# Fitting a minibinder to a phage tail protein

A surface rich in threonine sends mixed chemical signals. Each side chain offers a methyl group to an oily neighbor and a hydroxyl to a polar one. The site considered here, on a phage tail protein from Rhodobacterales, mixes threonines with small alanines and glycines, a methionine and some positive charge. Where should a binder meet it with hydrocarbon, and where with hydrogen bonds?

The target: MTQLVLNALTDHYNRLRLQCYVVPGITQADGGPLEIYYDPPTNAQGNEIQTRAKGNTALTTLYTVLLLAKDKDGNRLFDDSAGTVQALTENVPGRVLTGIAAAIMTFSDGAKLGNSSSPAPTPDLSTG

The starting binder, a helical protein of 83 residues: DDDAPLHINSMGLMTLRIIVRDVEDTNPDEDSAALRSGLAAVEAAPPGDDGPLRRLLRVIRARVRDNPVVRDIVDRFVDLVRQ

A model of the two together, with the target as the first chain:
């Protein structure tokens, strides 16, 4: 019973891997848009980010990107060496890192993709 | 149902902090006081009280109305914390 439940949870997670964020306004050397891939953050990854960031939002943003951003093949884009941390801190605009981190942390959960037949309207938070 | 409480855990709070920063970064000419006060109220709210979160989201949505990239991020966040 435990293994059957774990298999179902793992299969669900695997369907959500390698989501893609197209970074606005940035092109790669080949002329195409900069694409950042990511998996849904796990609780373990969230805990690691919070531990490293120690409550600092700029560091939370940094470690979200550093630990979770991936290429199209699922490999991490960044190691956590001091040189990489320094480069992301000094050579990348903070608002670019923040946008990437926000996209990673708001991954699509797939529930809306698989079963959106309900006619009930979404609450209008913009007018409330 | 759409009036179901919003539930925010520690990862959700971390995400909300990142979103507030993203809103500030994309609206640098606007004062941050309402966003920061709203975030502090969310952090201070007793368990089960989603009032501060709903109020902060209202402020955020007003600021990102004309920014579809950030608005999509906010919409996804709401989907993740609903129920």
């Amino acid at each position: 019973m435990t293994q059957l439940v774990l298999n179902a949870l793992t299969d669900h997670y695997n369907r959500l891997r390698l989501q893609c964020y197209v970074v606005p306004g940035i092109t790669q050397a080949d002329g195409g848009p900069l694409e950042i891939y990511y998996d849904p953050p796990t609780n373990a990854q969230g805990n690691e980010i919070q531990t490293r960031a120690k409550g600092n939002t700029a560091l939370t943003t940094l470690y979200t990107v550093l630990l979770l951003a991936k290429d199209k093949d699922g490999n991490r884009l960044f190691d956590d060496s001091a040189g990489t941390v320094q480069a992301l801190t000094e050579n990348v605009p903070g608002r670019v890192l923040t946008g990437i981190a926000a996209a990673i942390m708001t991954f699509s959960d797939g529930a809306k993709l698989g079963n959106s037949s309900s006619p009930a309207p979404t609450p209008d938070l913009s007018t409330g | 149902d759409d009036d179901a409480p919003l539930h925010i855990n520690s990862m959700g709070l971390m995400t909300l902090r990142i979103i507030v920063r993203d809103v500030e970064d994309t609206n640098p000419d606007e004062d941050s006081a309402a966003l920061r006060s709203g975030l502090a109220a969310v952090e201070a709210a007793p368990p089960g009280d989603d009032g501060p979160l709903r109020r902060l989201l209202r402020v955020i949505r007003a600021r990102v109305r004309d920014n579809p990239v950030v608005r999509d991020i906010v919409d996804r966040f709401v989907d993740l914390v609903r129920q």

All structures and binding outcomes here are computational predictions, and none has been measured. The binder presents helices 1 and 4 to the target, and each design is built on and compared with the baseline, the best design up to that point.

## R21I/R82L

The binder's Arg21, on helix 1, lies against the target's Thr57 and Thr98, while Arg82, in the tail, has no stable partner. Binding after R21I/R82L is predicted to fall sharply.

Ile21 reaches the same threonines and Leu82 stays free, but the binder settles in a different position. A short, branched side chain may be a poor stand-in for flexible arginine, though the loss of either positive charge could also matter.

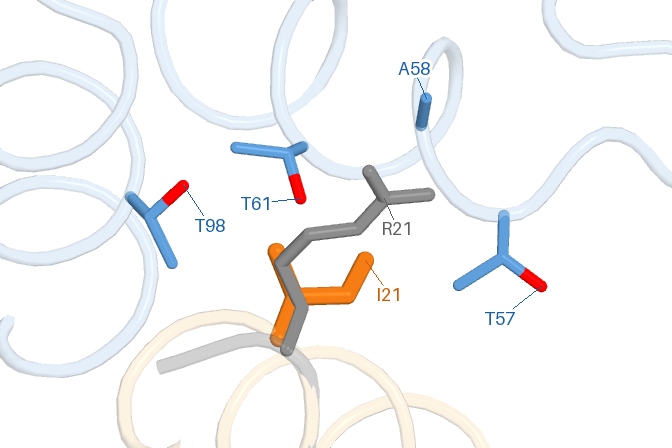
R21I beside the target's Thr57 and Thr98, with the old side chain gray, the new one orange and target residues blue. In every panel, a dashed line is a polar contact in that particular model; the discussion ignores those that don't recur across predictions.

## R76Q/R82V

Arg76, on binder helix 4, rests on the target's Thr106, and Arg82 again starts without a partner. In the R76Q/R82V variant, the modelled interaction is greatly weakened.

Gln76 keeps the contact and hydrogen-bonds to Thr106, Val82 remains unengaged, and the binder's Leu80 loses the target's Phe107. An added hydrogen bond evidently does not guarantee a better design. The starting sequence remains the baseline.

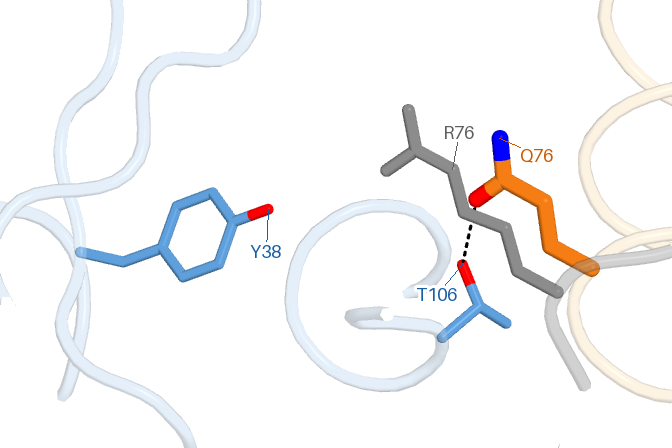
R76Q with the target's Tyr38 and Thr106.

## S10T/R61I

Ser10, on binder helix 1, makes a backbone hydrogen bond to the target's Gln50. Arg61, on helix 3, makes no lasting contact. S10T/R61I puts predicted binding below the baseline.

Thr10 only grazes Gln50, and Ile61 stays off the interface. The missing hydrogen bond is a plausible cause, although the helix 3 substitution could contribute.

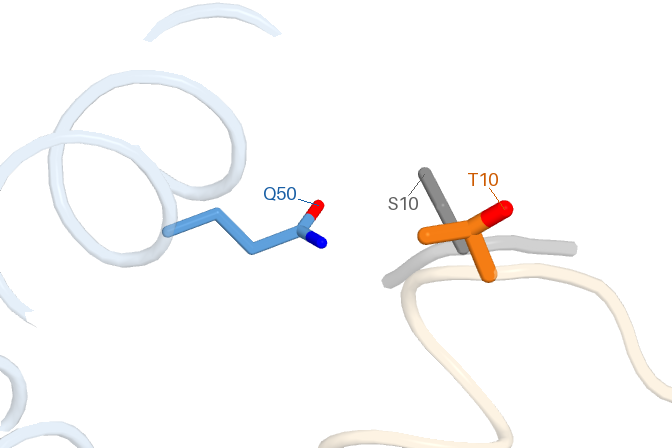
S10T next to the target's Gln50.

## D22L

Asp22, on binder helix 1, sits against the target's Thr98 and Ala102. Binding after D22L is predicted to improve.

Leu22 covers Thr98 and Gly99. Elsewhere, the binder's Thr26 meets the target's Arg95, and Arg76 gains a hydrogen bond to Thr106. The likely explanation is that a carboxylate is costly to bury against small, uncharged residues, whereas leucine can fill the space above a glycine without that penalty. D22L becomes the baseline.

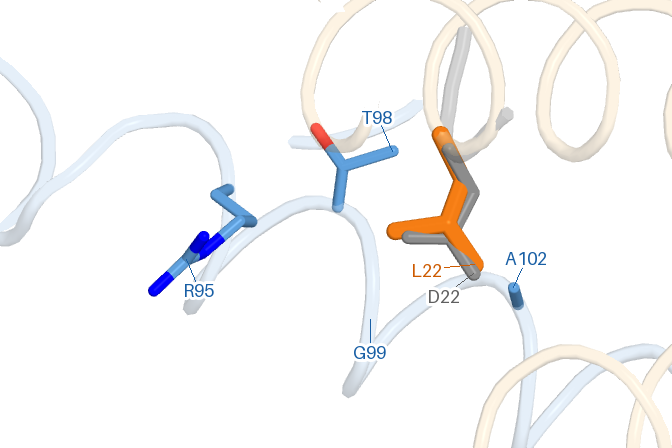
D22L among the target's Arg95, Thr98, Gly99 and Ala102.

## L22S/R58I

The binder's Leu22 now covers the target's Thr98 and Gly99, while Arg58, on helix 3, has no regular partner. In the L22S/R58I variant, the computed interaction is much weaker.

Ser22 scarcely reaches either residue, Ile58 makes no contact, and the binder moves on the target. Serine is probably too small and polar for this spot, though its effect is not separated from that of R58I.

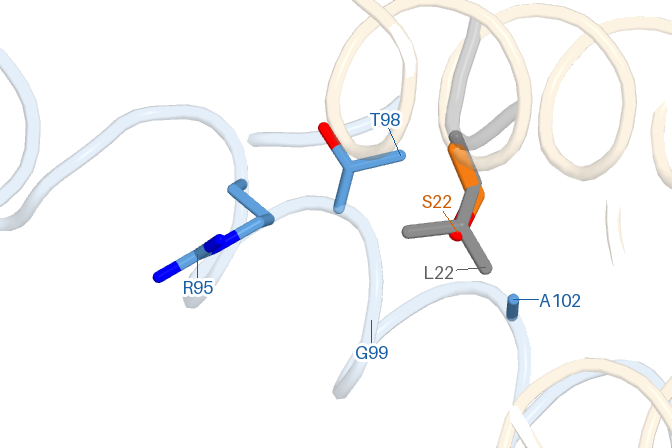
L22S facing the target's Thr98, Gly99 and Ala102.

## M14Q

Met14, on binder helix 1, nestles among the target's Gln50, Thr60 and Met105. With M14Q, predicted binding is down against the baseline.

Gln14 retains only Thr60, and the hydrogen bond from the binder's Arg76 to the target's Thr106 disappears. Glutamine is about as long as methionine, so this single substitution suggests that the pocket needs nonpolar character as well as reach.

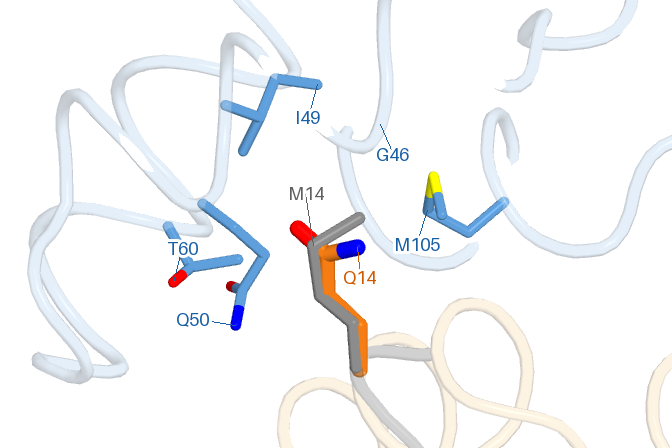
M14Q near the target's Gln50, Thr60 and Met105.

## I18V/R82L

Ile18, on binder helix 1, contacts the target's Thr60, Ala101 and Ala102, and Arg82 has no steady partner. Binding after I18V/R82L is predicted to stay about the same.

Val18 keeps those neighbors and adds Met105, which the binder's Met11 lets go, while Leu82 stays free. A smaller hydrophobic residue seems acceptable at 18. Since R82L is tolerated here, R21I becomes the likelier cause of the earlier loss with R21I/R82L. The baseline is unchanged.

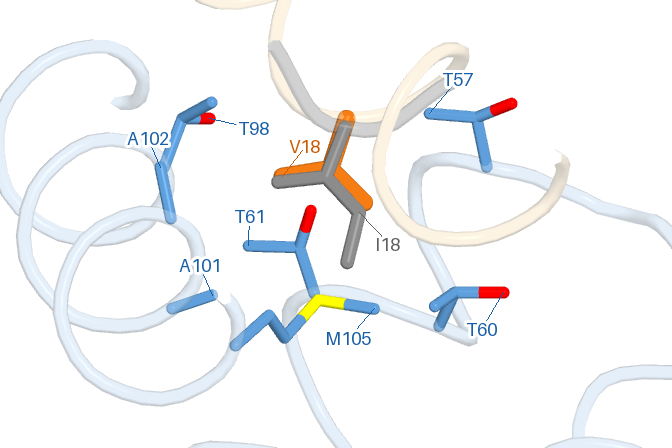
I18V with the target's Thr60, Ala101, Ala102 and Met105.

## D25L/L80Q

Asp25, on binder helix 1, lies against the target's Arg95, and Leu80, on helix 4, against Thr106 and Phe107. In the D25L/L80Q variant, the predicted interaction is strengthened.

Leu25 spans Arg95 and Thr98, while Gln80 keeps Thr106 and hydrogen-bonds to the backbone of the target's Met105. The binder's Met14 and Arg21 give up some contacts. Leucine may suit the hydrocarbon stretch of the arginine, and glutamine may satisfy an exposed backbone group, but neither can be credited alone. Both join D22L in the baseline.

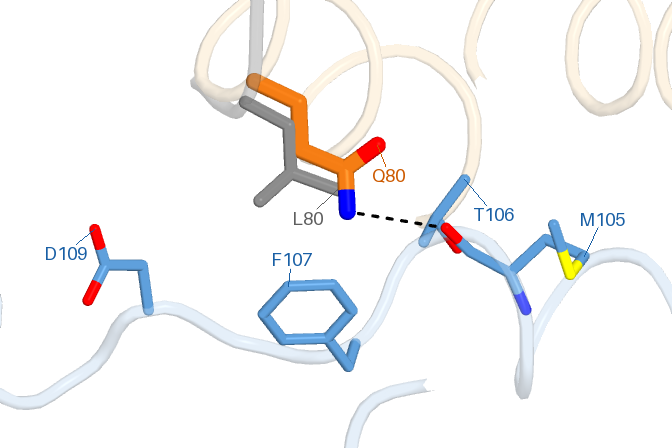
L80Q beside the target's Met105, Thr106 and Phe107.

## L25Q/T26E

The binder's Leu25 touches the target's Arg95 and Thr98, and the adjacent Thr26 also touches Arg95. L25Q/T26E leaves predicted binding level with the baseline.

Gln25 stays on Arg95 and hydrogen-bonds to Thr98, and Glu26 forms a salt bridge with Arg95. These polar interactions may just repay the cost of shedding water and giving up leucine. The pair is not carried forward.

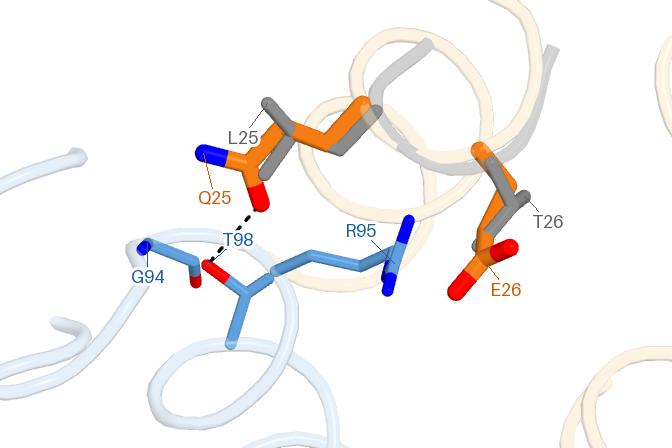
L25Q/T26E with the target's Gly94, Arg95 and Thr98.

## L22T

This design changes only the binder's Leu22, which lies over the target's Thr98 and Gly99. Binding after L22T is predicted to decrease.

Thr22 makes just glancing contact with Thr98, Gly99 and Ala102. Aspartate, serine and threonine have now all appeared in designs that trail their leucine counterparts, which suggests that this position needs a nonpolar side chain long enough to bridge the gap.

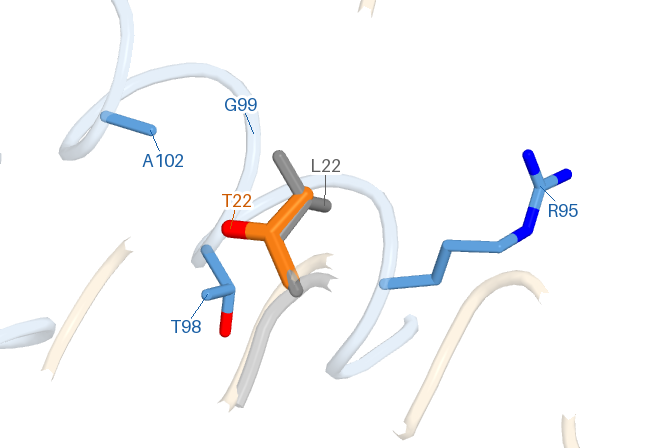
L22T opposite the target's Thr98, Gly99 and Ala102.

## L25I/R76E

The binder's Leu25 contacts the target's Arg95 and Thr98, while Arg76 rests on Thr106 and hydrogen-bonds to its backbone. In the L25I/R76E variant, the modelled interaction is severely weakened.

Ile25 keeps leucine's partners. Glu76 still touches Thr106 but loses the hydrogen bond, as expected if the partner is a carbonyl that needs a donor. Along helix 4, Val69 loses the target's Tyr21 and Ile73 loses Ala103. That points toward the charge reversal, although L25I is not tested alone.

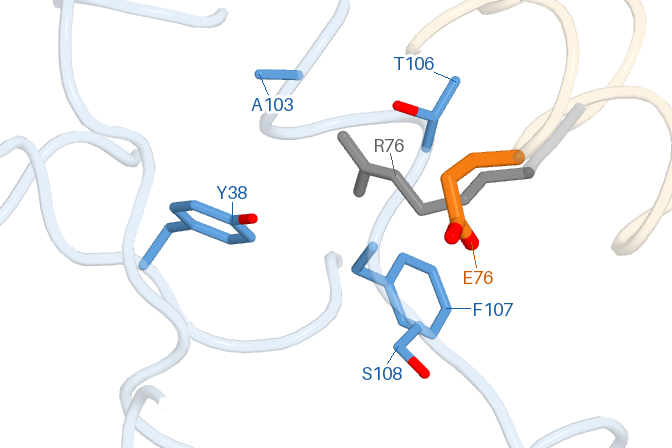
R76E near the target's Ala103, Thr106 and Phe107.

## R17T/Q80W

Arg17, on binder helix 1, only brushes the target's Thr57. Gln80 touches Thr106 and bonds to the Met105 backbone. R17T/Q80W sends predicted binding far below the baseline.

Thr17 sits more firmly on Thr57, but Trp80 finds no stable contact. The bulky ring probably cannot fit where the slim amide does, although removing Arg17 may add to the loss.

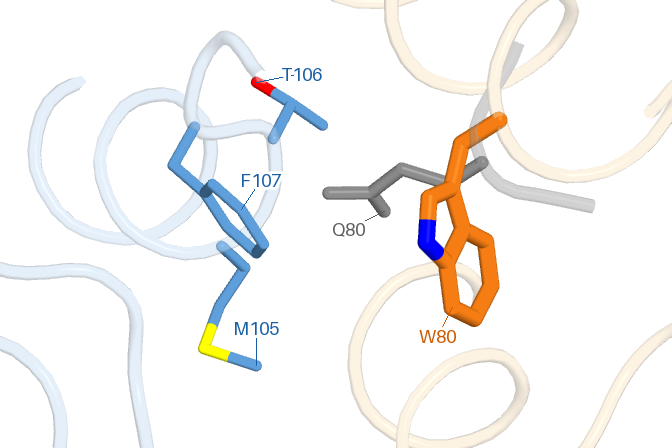
Q80W with the target's Met105, Thr106 and Phe107.

## I19L/F77A

Ile19, on binder helix 1, and Phe77, on helix 4, each make slight contact with the target's Thr106. Binding after I19L/F77A is predicted to drop.

Leu19 loses touch and Ala77 remains marginal, changes too small to explain the result. One possibility is that the phenylalanine ring supports the binder's own helix packing.

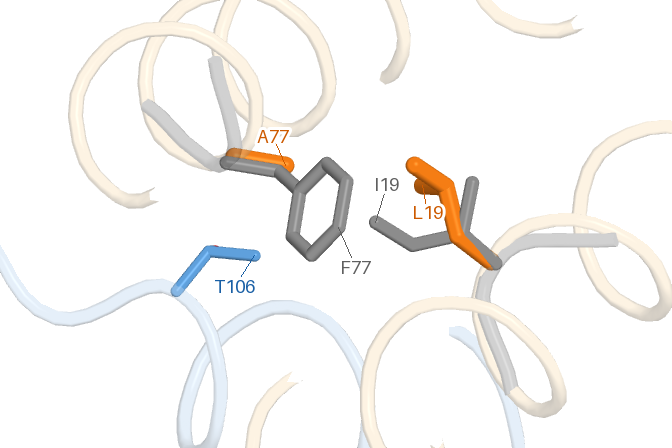
F77A and I19L around the target's Thr106.

## N67Q

Asn67, in the binder loop before helix 4, has no persistent contact with the target. In the N67Q variant, the predicted interaction is preserved.

Gln67 has none either, so lengthening the amide side chain appears to matter little. The baseline keeps asparagine.

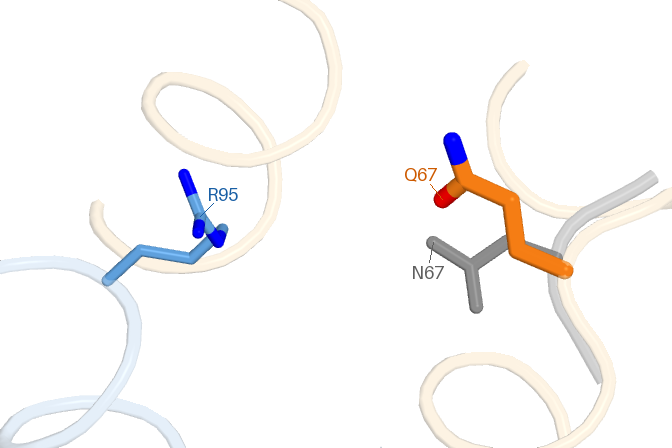
N67Q shown with the target's Arg95.

## V69I/D79L

On binder helix 4, Val69 touches the target's Tyr21 and Pro24, and Asp79 forms a salt bridge with Lys112. With V69I/D79L, predicted binding is flat against the baseline.

Ile69 contacts the target's Pro24 and Leu125, and Leu79 trades the salt bridge for contact with Leu113. The new nonpolar contacts may offset the loss, or an exposed salt bridge may be worth little. Neither substitution is kept.

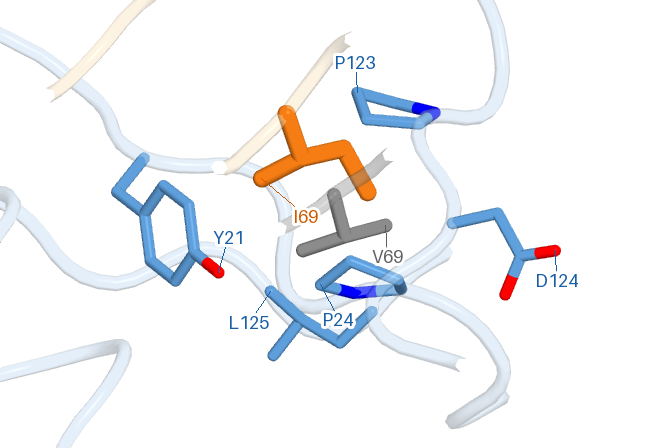
V69I near the target's Tyr21, Pro24 and Leu125.

## M14N/I73S

The binder's Met14 sits among the target's Ile49, Thr60 and Met105, while Ile73, on helix 4, covers Ala102, Ala103 and Thr106. Binding after M14N/I73S is predicted to fall steeply.

Asn14 detaches, Ser73 only skims Ala102 and Thr106, and the binder's Leu25 loses the target's Thr98. Short polar residues likely leave gaps under both helices. This agrees with M14Q, though the share due to I73S is unknown.

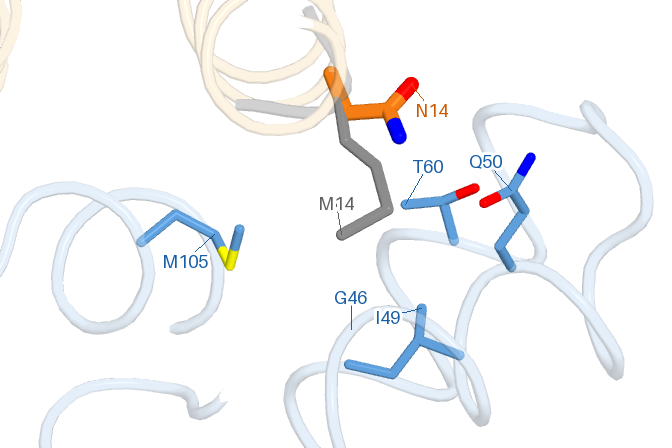
M14N facing the target's Ile49, Thr60 and Met105.

## T26S/R71L

The binder's Thr26 leans on the target's Arg95, and Arg71, on helix 4, has no regular partner. In the T26S/R71L variant, the computed interaction is essentially unchanged.

Ser26 hardly reaches Arg95, Leu71 stays unengaged, and the binder's Leu25 exchanges the target's Thr98 for Gly94. The threonine methyl seems to contribute little, and the baseline stands.

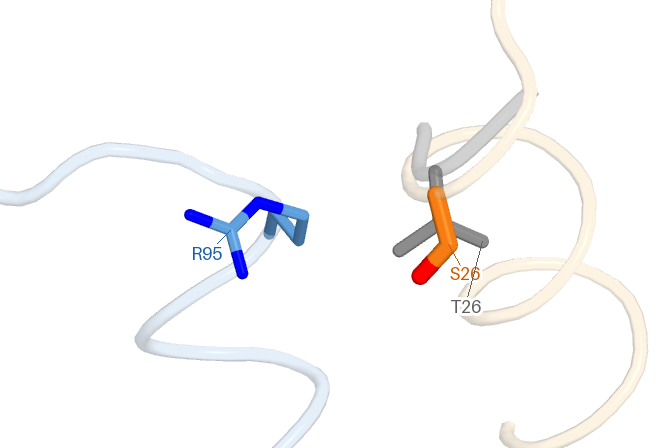
T26S beside the target's Arg95.

## M11F/T26S

Met11, on binder helix 1, contacts the target's Gly46 and Met105, and Thr26 contacts Arg95. M11F/T26S holds predicted binding at about the baseline level.

Ser26 again makes little contact. Phe11 reaches the target's Pro41, Met105 and Phe107, plus Thr122, Pro123 and Leu125 in its tail, whose backbone also gains hydrogen bonds from the binder's Asn9 and Ser10. Pinning down a probably flexible tail may cost as much as these contacts return. The pair is not adopted.

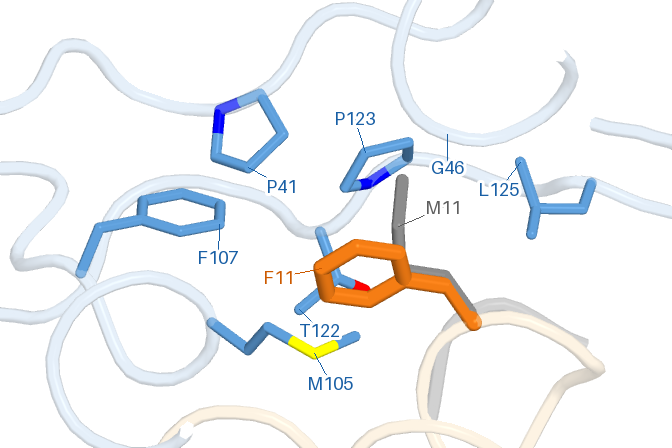
M11F among the target's Pro41, Met105, Phe107, Pro123 and Leu125.

## I19L/L25F

The binder's Ile19 grazes the target's Thr106, and Leu25 lies across Arg95 and Thr98. Binding after I19L/L25F is predicted to be about the same.

Leu19 drops its contact, and Phe25 adds the target's Gly94 while the binder's Arg21 loses Thr98. Position 25 appears to have room for a ring without profiting from it, so the baseline stays. The tolerance of I19L also makes F77A the likelier source of the loss with I19L/F77A.

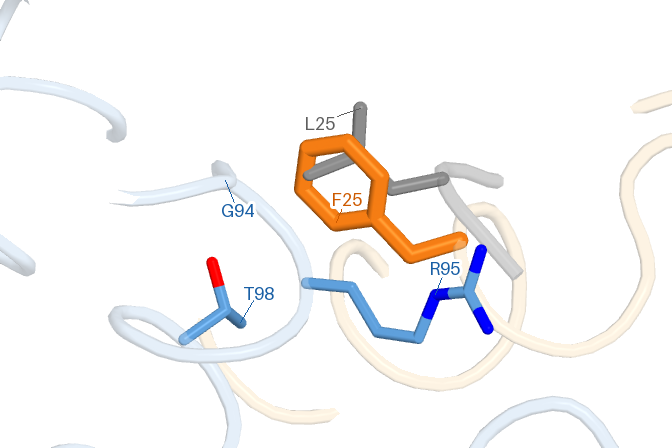
L25F with the target's Gly94, Arg95 and Thr98.

## The final design

The best design overall is D22L/D25L/L80Q: DDDAPLHINSMGLMTLRIIVRLVELTNPDEDSAALRSGLAAVEAAPPGDDGPLRRLLRVIRARVRDNPVVRDIVDRFVDQVRQ

It is predicted to bind far better than the starting design, and its interface is modelled with confidence.

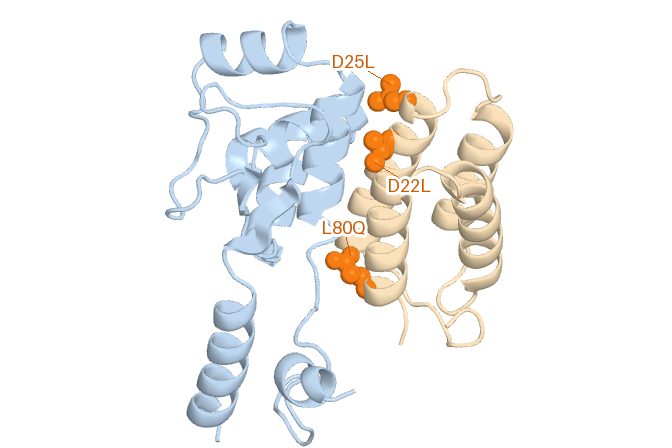
The final complex, with the target pale blue, the binder pale orange and the side chains that differ from the start as orange spheres.

## What this target wants

The predictions favor a nonpolar stripe along binder helix 1. The clearest preferences are leucine at 22, over the target's Thr98 and Gly99, and methionine at 14, against Ile49, Thr60 and Met105. Between them, isoleucine or valine at 18 covers Ala101 and Ala102. Arg21 looks worth keeping, while positions 11, 25 and 26 accept a wider range of side chains.

On helix 4, the favored arrangement surrounds the target's Thr106 with a hydrophobic Ile73 and with Arg76 and Gln80, which hydrogen-bond to the target backbone. Phe77 may support the fold. The evidence for these positions comes from paired substitutions, so it is less direct.

The predictions argue against polar residues at 14 and 22 and, more tentatively, against serine at 73, glutamine or glutamate at 76 and tryptophan at 80. Extra contacts at the margins, whether a salt bridge to the target's Arg95 or a grip on its tail, bring no clear predicted gain.